A nanobody on the helical face of a bacterial superoxide dismutase

The target is a superoxide dismutase from Pseudomonadota, possibly one domain of the full protein; enzymes of this family convert superoxide into oxygen and hydrogen peroxide. The binder is a nanobody of 121 residues, numbered here sequentially along the chain rather than by an antibody scheme. Every structure and every effect on binding reported below comes from computation, not from an experiment.

Target sequence: MKTFVILTRRADGAAEHFKRLAKPEVLHVWQGFADGIVRAVHGLVAGPGAAFELESATFEEARDYIEALPYVRENLLHVQYCALKPFSDYEKLVSA
Starting design: QVQLQESGGGLVQAGGSLRLSCAASGTGFTIIDDGWYRQAPGKEREFVAAIYLYDIIIYADSVKGRFTISRDNAKNTVYLQMNSLKPEDTAVYYCAVVARLRGSRGWYGYWGQGTQVTVSS

The two are predicted to dock like this:
Amino acid sequence: MKTFVILTRRADGAAEHFKRLAKPEVLHVWQGFADGIVRAVHGLVAGPGAAFELESATFEEARDYIEALPYVRENLLHVQYCALKPFSDYEKLVSA
Amino acid sequence: QVQLQESGGGLVQAGGSLRLSCAASGTGFTIIDDGWYRQAPGKEREFVAAIYLYDIIIYADSVKGRFTISRDNAKNTVYLQMNSLKPEDTAVYYCAVVARLRGSRGWYGYWGQGTQVTVSS
């Protein structure tokens, strides 16, 4: 299943923690691509943050991956999840 | 499931040393990250040191140069060598692990129960 996740920087997060954890965070994201759970990551235009496209067997697997990210473990980010399903309305193009 | 057991805490005089151990037990898991956190009374839990994916080692500024983190992969054990201890290092020290379970794409966080370190002046 596919899960879209928006991560935004918390206003009360200490800048020193972001700097210290930046490399571990990016390496976790890179390993997520290698493991096949991360399909895409993009930065947010509106402010500090990122959007993840995840692929996993369950929503809980997607959530557990995100919760293991260094920035999330240190409570530096707000996290919003959107679990997705296939767009099935294309089936309306097939005559019964 | 992964279970964590810290050991090696205790009472020590300032300037002394302690070595903490955190052994991970269970079956069908691989450790991704190992780390140490601490919590003093009335304070928030704070980061101390970690070994992250690809063997990237990070220390908090307050312990850099005094503490050394290391791992024994054969024993699934992470160590924290604490030298030149100060009364400010007094806290409960928690081991934290991120693990990957066999048959899952998920990464899972685990915490130990904590071990007390007390540094007297």

In its modelled complex, the starting design sits mainly on target helices, with a short loop at G36 and I37 and a strand at E55 and S56 along one edge. CDR2 supplies much of the greasy contact: Y52 lies against target residues L21, P24 and P70, L53 against H28 and Q31, Y54 against L27, I56 against P24 and L27, and I58 against R20 and P24. Y54 also hydrogen-bonds to Q31. CDR3 covers a more polar region. There W107 rests on H28, Q31, Y65 and A68 and hydrogen-bonds to D35, R100 forms a salt bridge with D35, S104 hydrogen-bonds to E61, and V98 touches A68 and R73. D33 in CDR1 and Y37 in the framework add hydrogen bonds to H28 and E74. This design is the first template, and each mutant is compared with the template of the moment.

The first mutant carries D to S at position 33, in CDR1. In the template, D33 hydrogen-bonds to target H28. With D to S at position 33 on the binder, binding is predicted to go down against the template, which therefore stays as it is. The model does not place S33 reliably enough for its contacts to be read. Serine is smaller and carries no charge, so a likely reason is that it cannot replace what the aspartate offers H28.

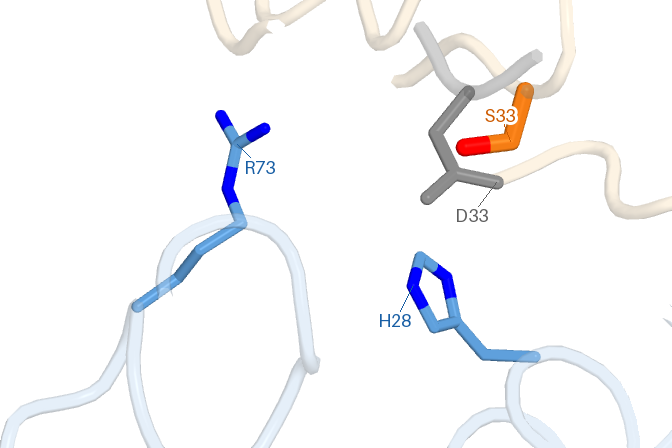
D to S at position 33, with the old side chain in gray, the new one in orange and target residues H28 and R73 in blue. Each close-up shows one of several predicted models, with close polar atoms joined by dashes; some don't hold up in repeat predictions, and the text doesn't count them.

The next change is L to Y at position 53, in CDR2, where the template's leucine lies against target H28 and Q31. The mutant L to Y at position 53 is classed, by prediction, as affinity-reducing, and the template is kept. No dependable placement of Y53 is available. Tyrosine is much bulkier than leucine, and the space beside H28 and Q31 may not accommodate it.

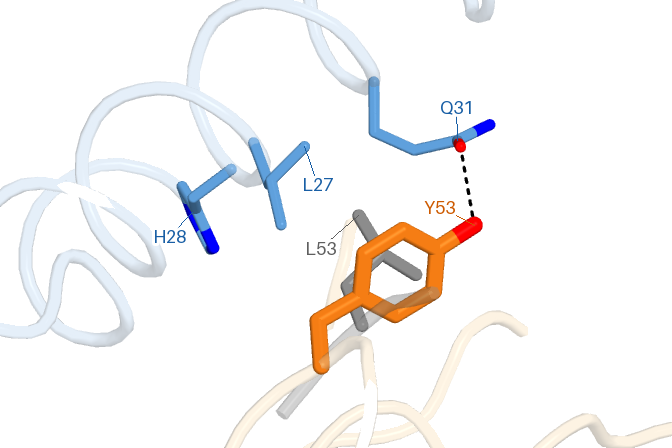
L to Y at position 53, with target residues L27, H28 and Q31.

At position 105, in CDR3, the change is R to E. The side chain of R105 hydrogen-bonds to the backbone of target G36 and E55, although it also lies near the like charge of R39. For R to E at position 105, the predicted effect is unfavorable for binding, and the template does not change. The contacts of E105 cannot be read with confidence. The change reverses the charge close to acidic E55, which probably makes this spot less welcoming.

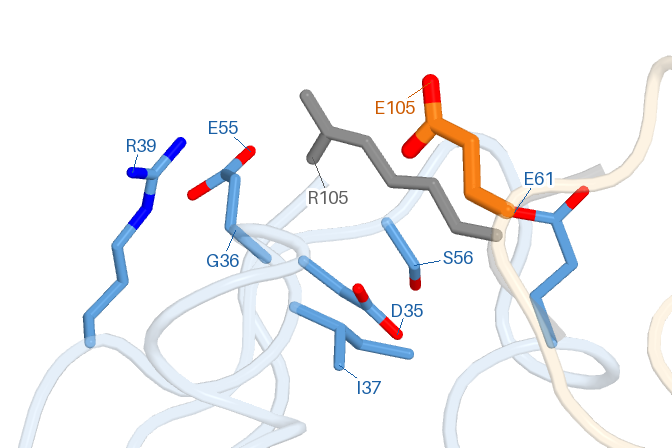
R to E at position 105, the variant laid onto the earlier design's pose, with target residues D35, G36, I37, R39, E55, S56 and E61.

The change I to D at position 58 falls at the far end of CDR2, where I58 rests against target R20 and P24. Under I to D at position 58, binding to the target is computed to be worse, so the template stands. The position of D58 is too uncertain to interpret. An acid could in principle attract R20, but it gives up the greasy surface that isoleucine offers P24, and that loss may weigh more.

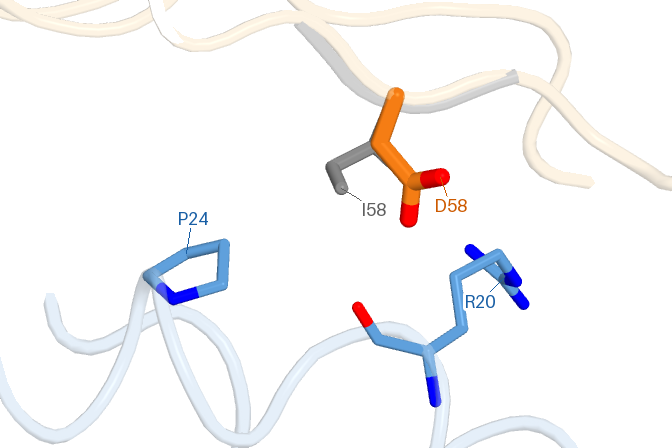
I to D at position 58, the variant laid onto the earlier design's pose, with target residues R20 and P24.

Position 52, also in CDR2, is changed from Y to W. The template's Y52 lies against target L21, P24 and P70. The Y to W variant at position 52, set against the template, is predicted to be a weaker binder of the target, and it is not carried forward. How W52 would sit is unclear from the model. Both side chains are aromatic, so the larger size of tryptophan is a plausible cause.

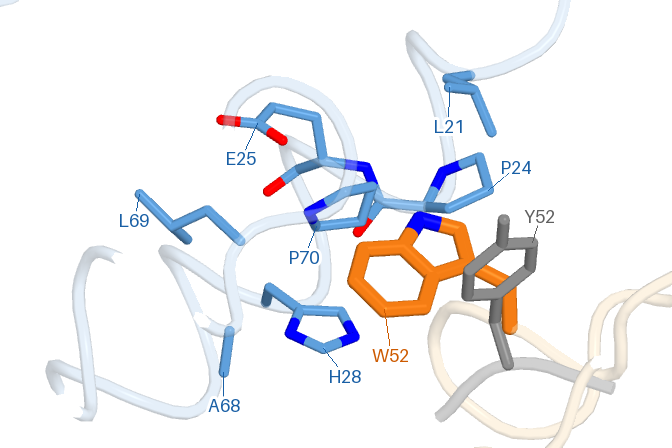
Y to W at position 52, the variant laid onto the earlier design's pose, with target residues L21, P24, E25, H28, A68, L69 and P70.

The following mutant has D to E at position 33, again replacing the aspartate that hydrogen-bonds to target H28. With D to E at position 33 on the binder, binding is expected to go down against the template, which remains in place. E33 has no trustworthy placement either. Here the negative charge is preserved and only the length grows, so it seems that size matters at this position as well as charge.

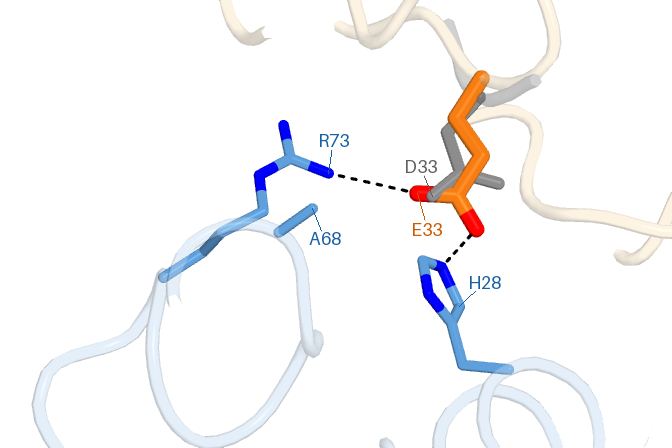
D to E at position 33, with target residues H28, A68 and R73.

At position 53 the leucine that lies against target H28 and Q31 is now changed from L to T. The mutant L to T at position 53 is classed as affinity-reducing by the prediction, and the template is retained. The model gives no firm view of T53. Threonine is smaller and more polar than leucine, so it probably covers H28 and Q31 less well.

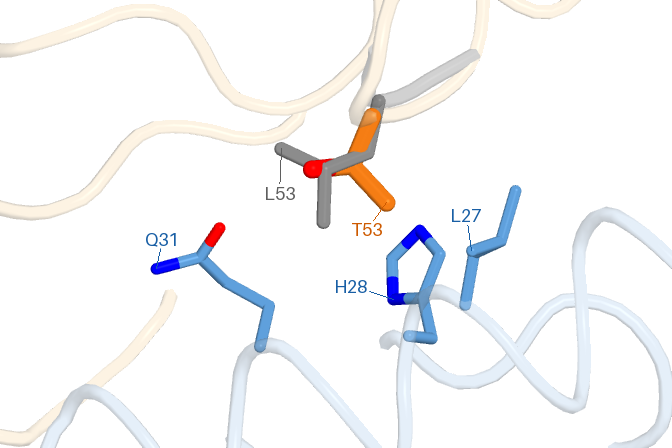
L to T at position 53, with target residues L27, H28 and Q31.

Position 105 is then changed from R to Y, removing the arginine whose side chain hydrogen-bonds to the backbone of target G36 and E55. For R to Y at position 105, the predicted effect is unfavorable for binding, and the template is unaltered. Y105 cannot be placed with any assurance. Tyrosine is neutral, so the positive charge near E55 is gone, which is a loss it shares with glutamate at the same position.

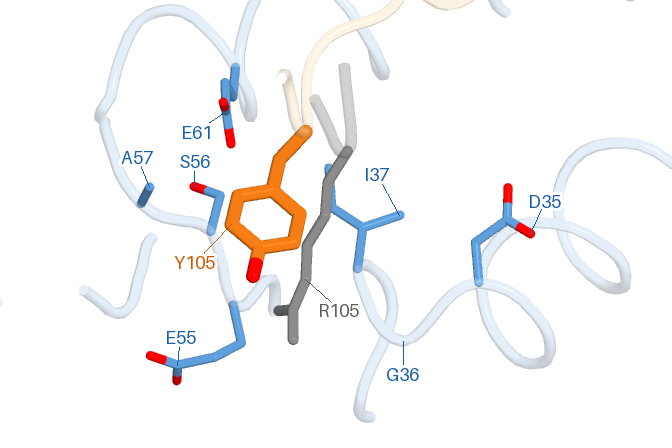
R to Y at position 105, the variant laid onto the earlier design's pose, with target residues D35, G36, I37, E55, S56, A57 and E61.

The change V to W at position 98 is in CDR3, where V98 lies against target A68 and R73. Under V to W at position 98, binding to the target is predicted to be better, and this mutant becomes the new template. W98 keeps to the same two residues, A68 and R73. Elsewhere, D33 now touches R73 and forms a salt bridge with it, while I56 loses its contact with L27. The larger aromatic surface probably covers A68 and R73 more fully, and the new salt bridge may contribute.

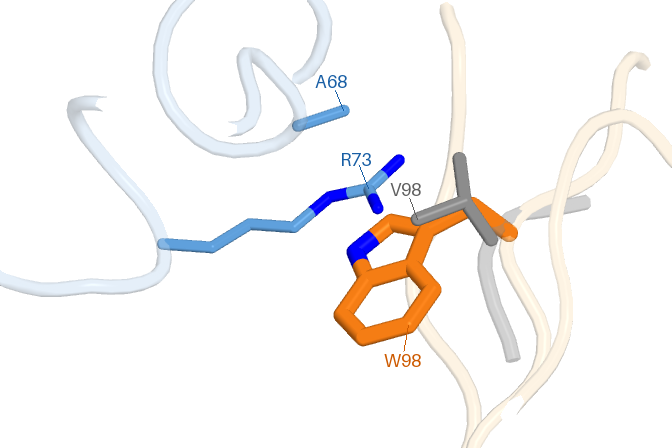
V to W at position 98, with target residues A68 and R73.

On this W98 template, position 52 is changed from Y to W. Y52 now touches target H28 in addition to L21, P24 and P70. The Y to W variant at position 52, set against the template, is predicted to be a much weaker binder of the target, and the template is kept. W52 again lacks a reliable placement. The greater bulk of tryptophan remains the simplest explanation, though the model cannot confirm it.

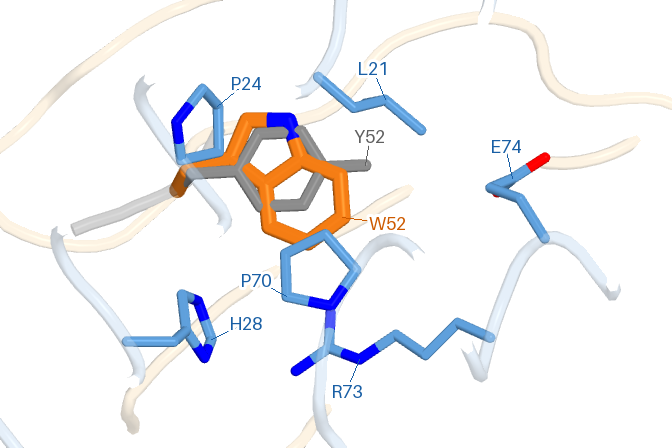
Y to W at position 52, with target residues L21, P24, H28, P70, R73 and E74.

Next comes S to Y at position 104, in CDR3, where the template's serine hydrogen-bonds to target E61. With S to Y at position 104 on the binder, binding is predicted to go up against the template, and the mutant takes its place. Y104 lies against E61 and D64 and hydrogen-bonds to D64, and the backbone of R105 gains a hydrogen bond to E61. Tyrosine has both a broader surface than serine and a hydroxyl, a combination that seems to suit this acidic patch.

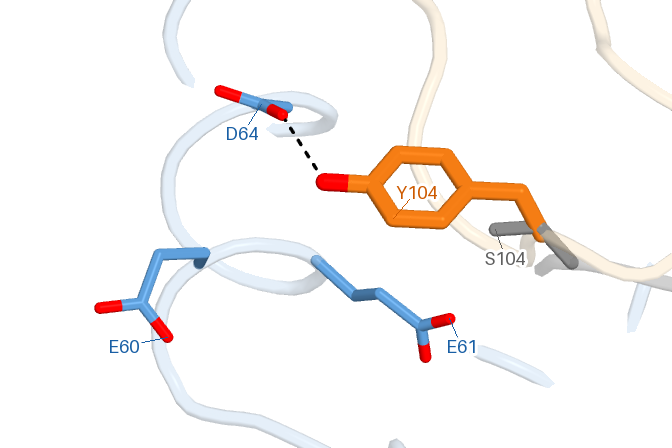
S to Y at position 104, with target residues E60, E61 and D64.

The change G to D at position 106 introduces a side chain into CDR3 where the template has only a glycine, in marginal contact with target I37, E61, D64 and Y65. The mutant G to D at position 106 is classed as affinity-reducing by the prediction, and the template is not replaced. D106 lies against E61, with its negative charge close to those of E61 and D64. R105 gains a side-chain hydrogen bond to the backbone of D35, but Y104 loses its contact with E61 and its hydrogen bond to D64, and D33 no longer rests against H28. Repulsion between like charges is the likely cause.

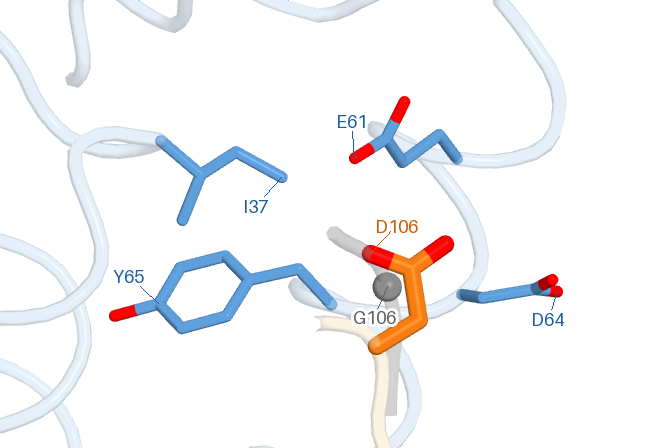
G to D at position 106, with target residues I37, E61, D64 and Y65.

Position 100, in CDR3, is changed from R to N, which takes away the arginine that forms a salt bridge with target D35. For R to N at position 100, the predicted effect is neutral for binding, and the template is left as it was. N100 makes no lasting contact with the target. Asparagine is uncharged and cannot form the salt bridge, so that interaction appears to contribute little overall in this context.

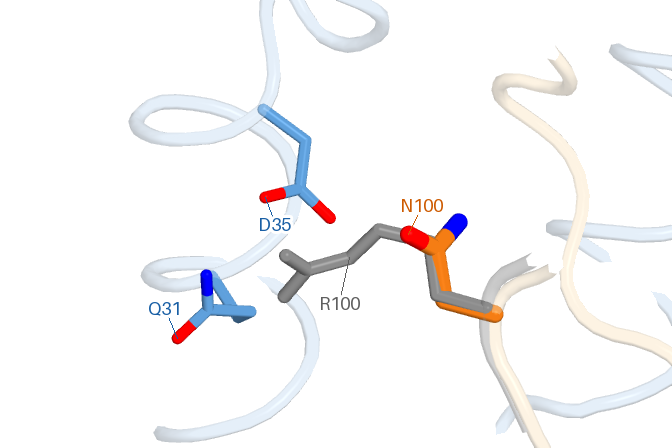
R to N at position 100, with target residues Q31 and D35.

Two changes come together in the next mutant: I to V at position 58 and Y to V at position 108. I58 in CDR2 lies against target R20 and P24, while Y108 in CDR3 only grazes D64. Under I to V at position 58 with Y to V at position 108, binding to the target is predicted to be better, and the double mutant becomes the template. V58 keeps its contact with R20 but loses the one with P24, and V108 still only grazes D64. These contacts do not explain the gain, and because the changes were made together, neither can be credited with it.

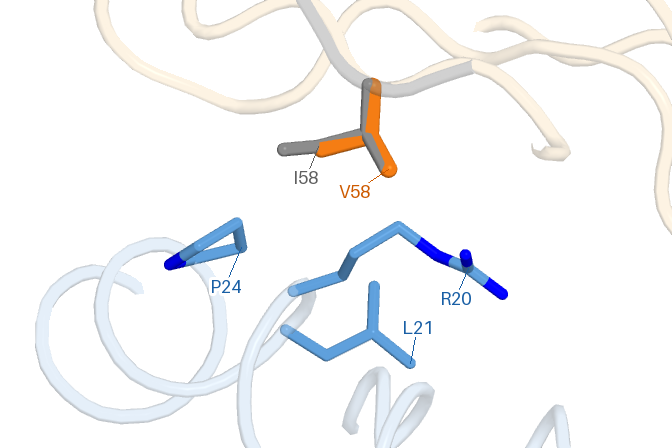
I to V at position 58, with target residues R20, L21 and P24.

Another pair, Y to L at position 52 and Y to F at position 59, alters CDR2. Y52 lies against target L21, P24, H28 and P70, and Y59 makes slight contact with R20. The variant with Y to L at position 52 and Y to F at position 59, set against the template, is predicted to be a far weaker binder of the target, and the template stays. Neither new side chain has a dependable placement. Leucine lacks the aromatic ring of Y52, which may matter, but the separate effects of the two changes are unknown.

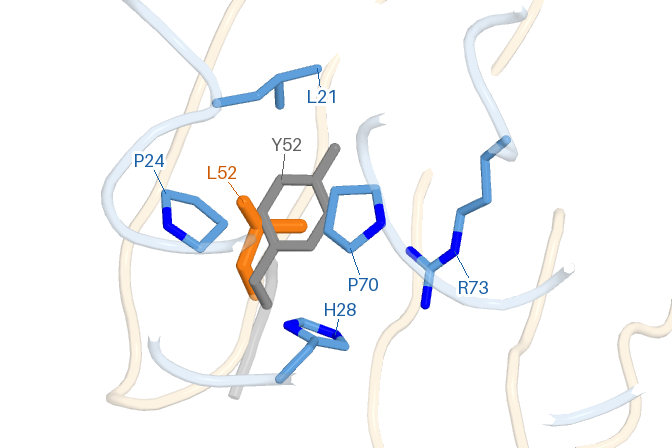
Y to L at position 52, the variant laid onto the earlier design's pose, with target residues L21, P24, H28, P70 and R73.

A further double mutant carries W to R at position 98 and R to N at position 100, both in CDR3. W98 rests on target A68 and R73, and R100 forms the salt bridge with D35. With W to R at position 98 and R to N at position 100 on the binder, binding is predicted to go down steeply against the template, which is retained. R98 still touches A68 and R73 and hydrogen-bonds to H28 and to the backbone of A68, but its charge lies close to the like charge of R73. D33 loses its contact with R73, and N100 has no lasting one. Since R to N at position 100 was predicted neutral alone on an earlier template, the loss more likely comes from position 98, where charge repulsion is a reasonable cause.

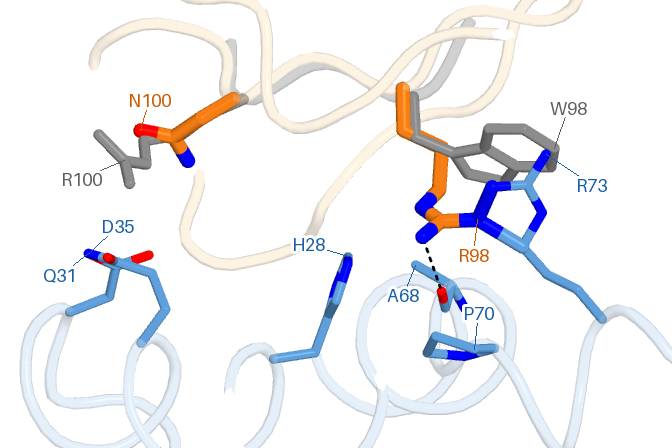
W to R at position 98 and R to N at position 100, with target residues H28, Q31, D35, A68, P70 and R73.

The best design overall is thus the template carrying V58, W98, Y104 and V108, predicted to bind far better than the starting design, with moderate confidence in its modelled interface.

Final design: QVQLQESGGGLVQAGGSLRLSCAASGTGFTIIDDGWYRQAPGKEREFVAAIYLYDIIVYADSVKGRFTISRDNAKNTVYLQMNSLKPEDTAVYYCAVWARLRGYRGWVGYWGQGTQVTVSS

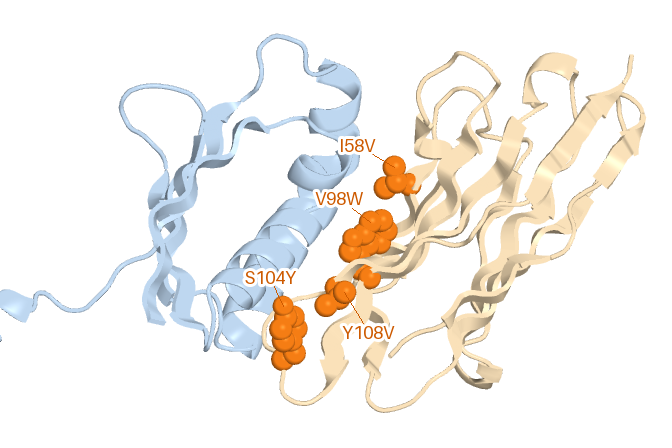
The whole final complex, with the target in pale blue, the binder in pale orange and the side chains that differ from the starting design as orange spheres.

For this target, the predictions favor a binder that fits a mostly helical surface closely and respects its charges. In CDR2, they favor tyrosine at position 52, against L21, P24, H28 and P70: tryptophan fares worse on two templates, and leucine does so alongside a second change. They favor leucine at position 53, beside H28 and Q31, over both a larger and a smaller, more polar side chain. At position 58, near R20 and P24, aspartate is disfavored; valine is acceptable, though its own effect is not separated from that of valine at position 108.

In CDR1, position 33 appears to need a short acid, which can serve H28 and, in the final model, R73. In CDR3, a broad aromatic side chain is favored at position 98, over A68 and R73, and a positive charge there is probably best avoided. Tyrosine at position 104 suits E61 and D64, and arginine at position 105 is preferred to glutamate or tyrosine beside G36 and E55. An added acid at position 106 is disfavored next to E61 and D64. The salt bridge from R100 to D35 looks dispensable on the one template where it was removed alone. W107 and Y54 also make substantial modelled contacts, but neither was varied, so their importance remains an inference from the structure.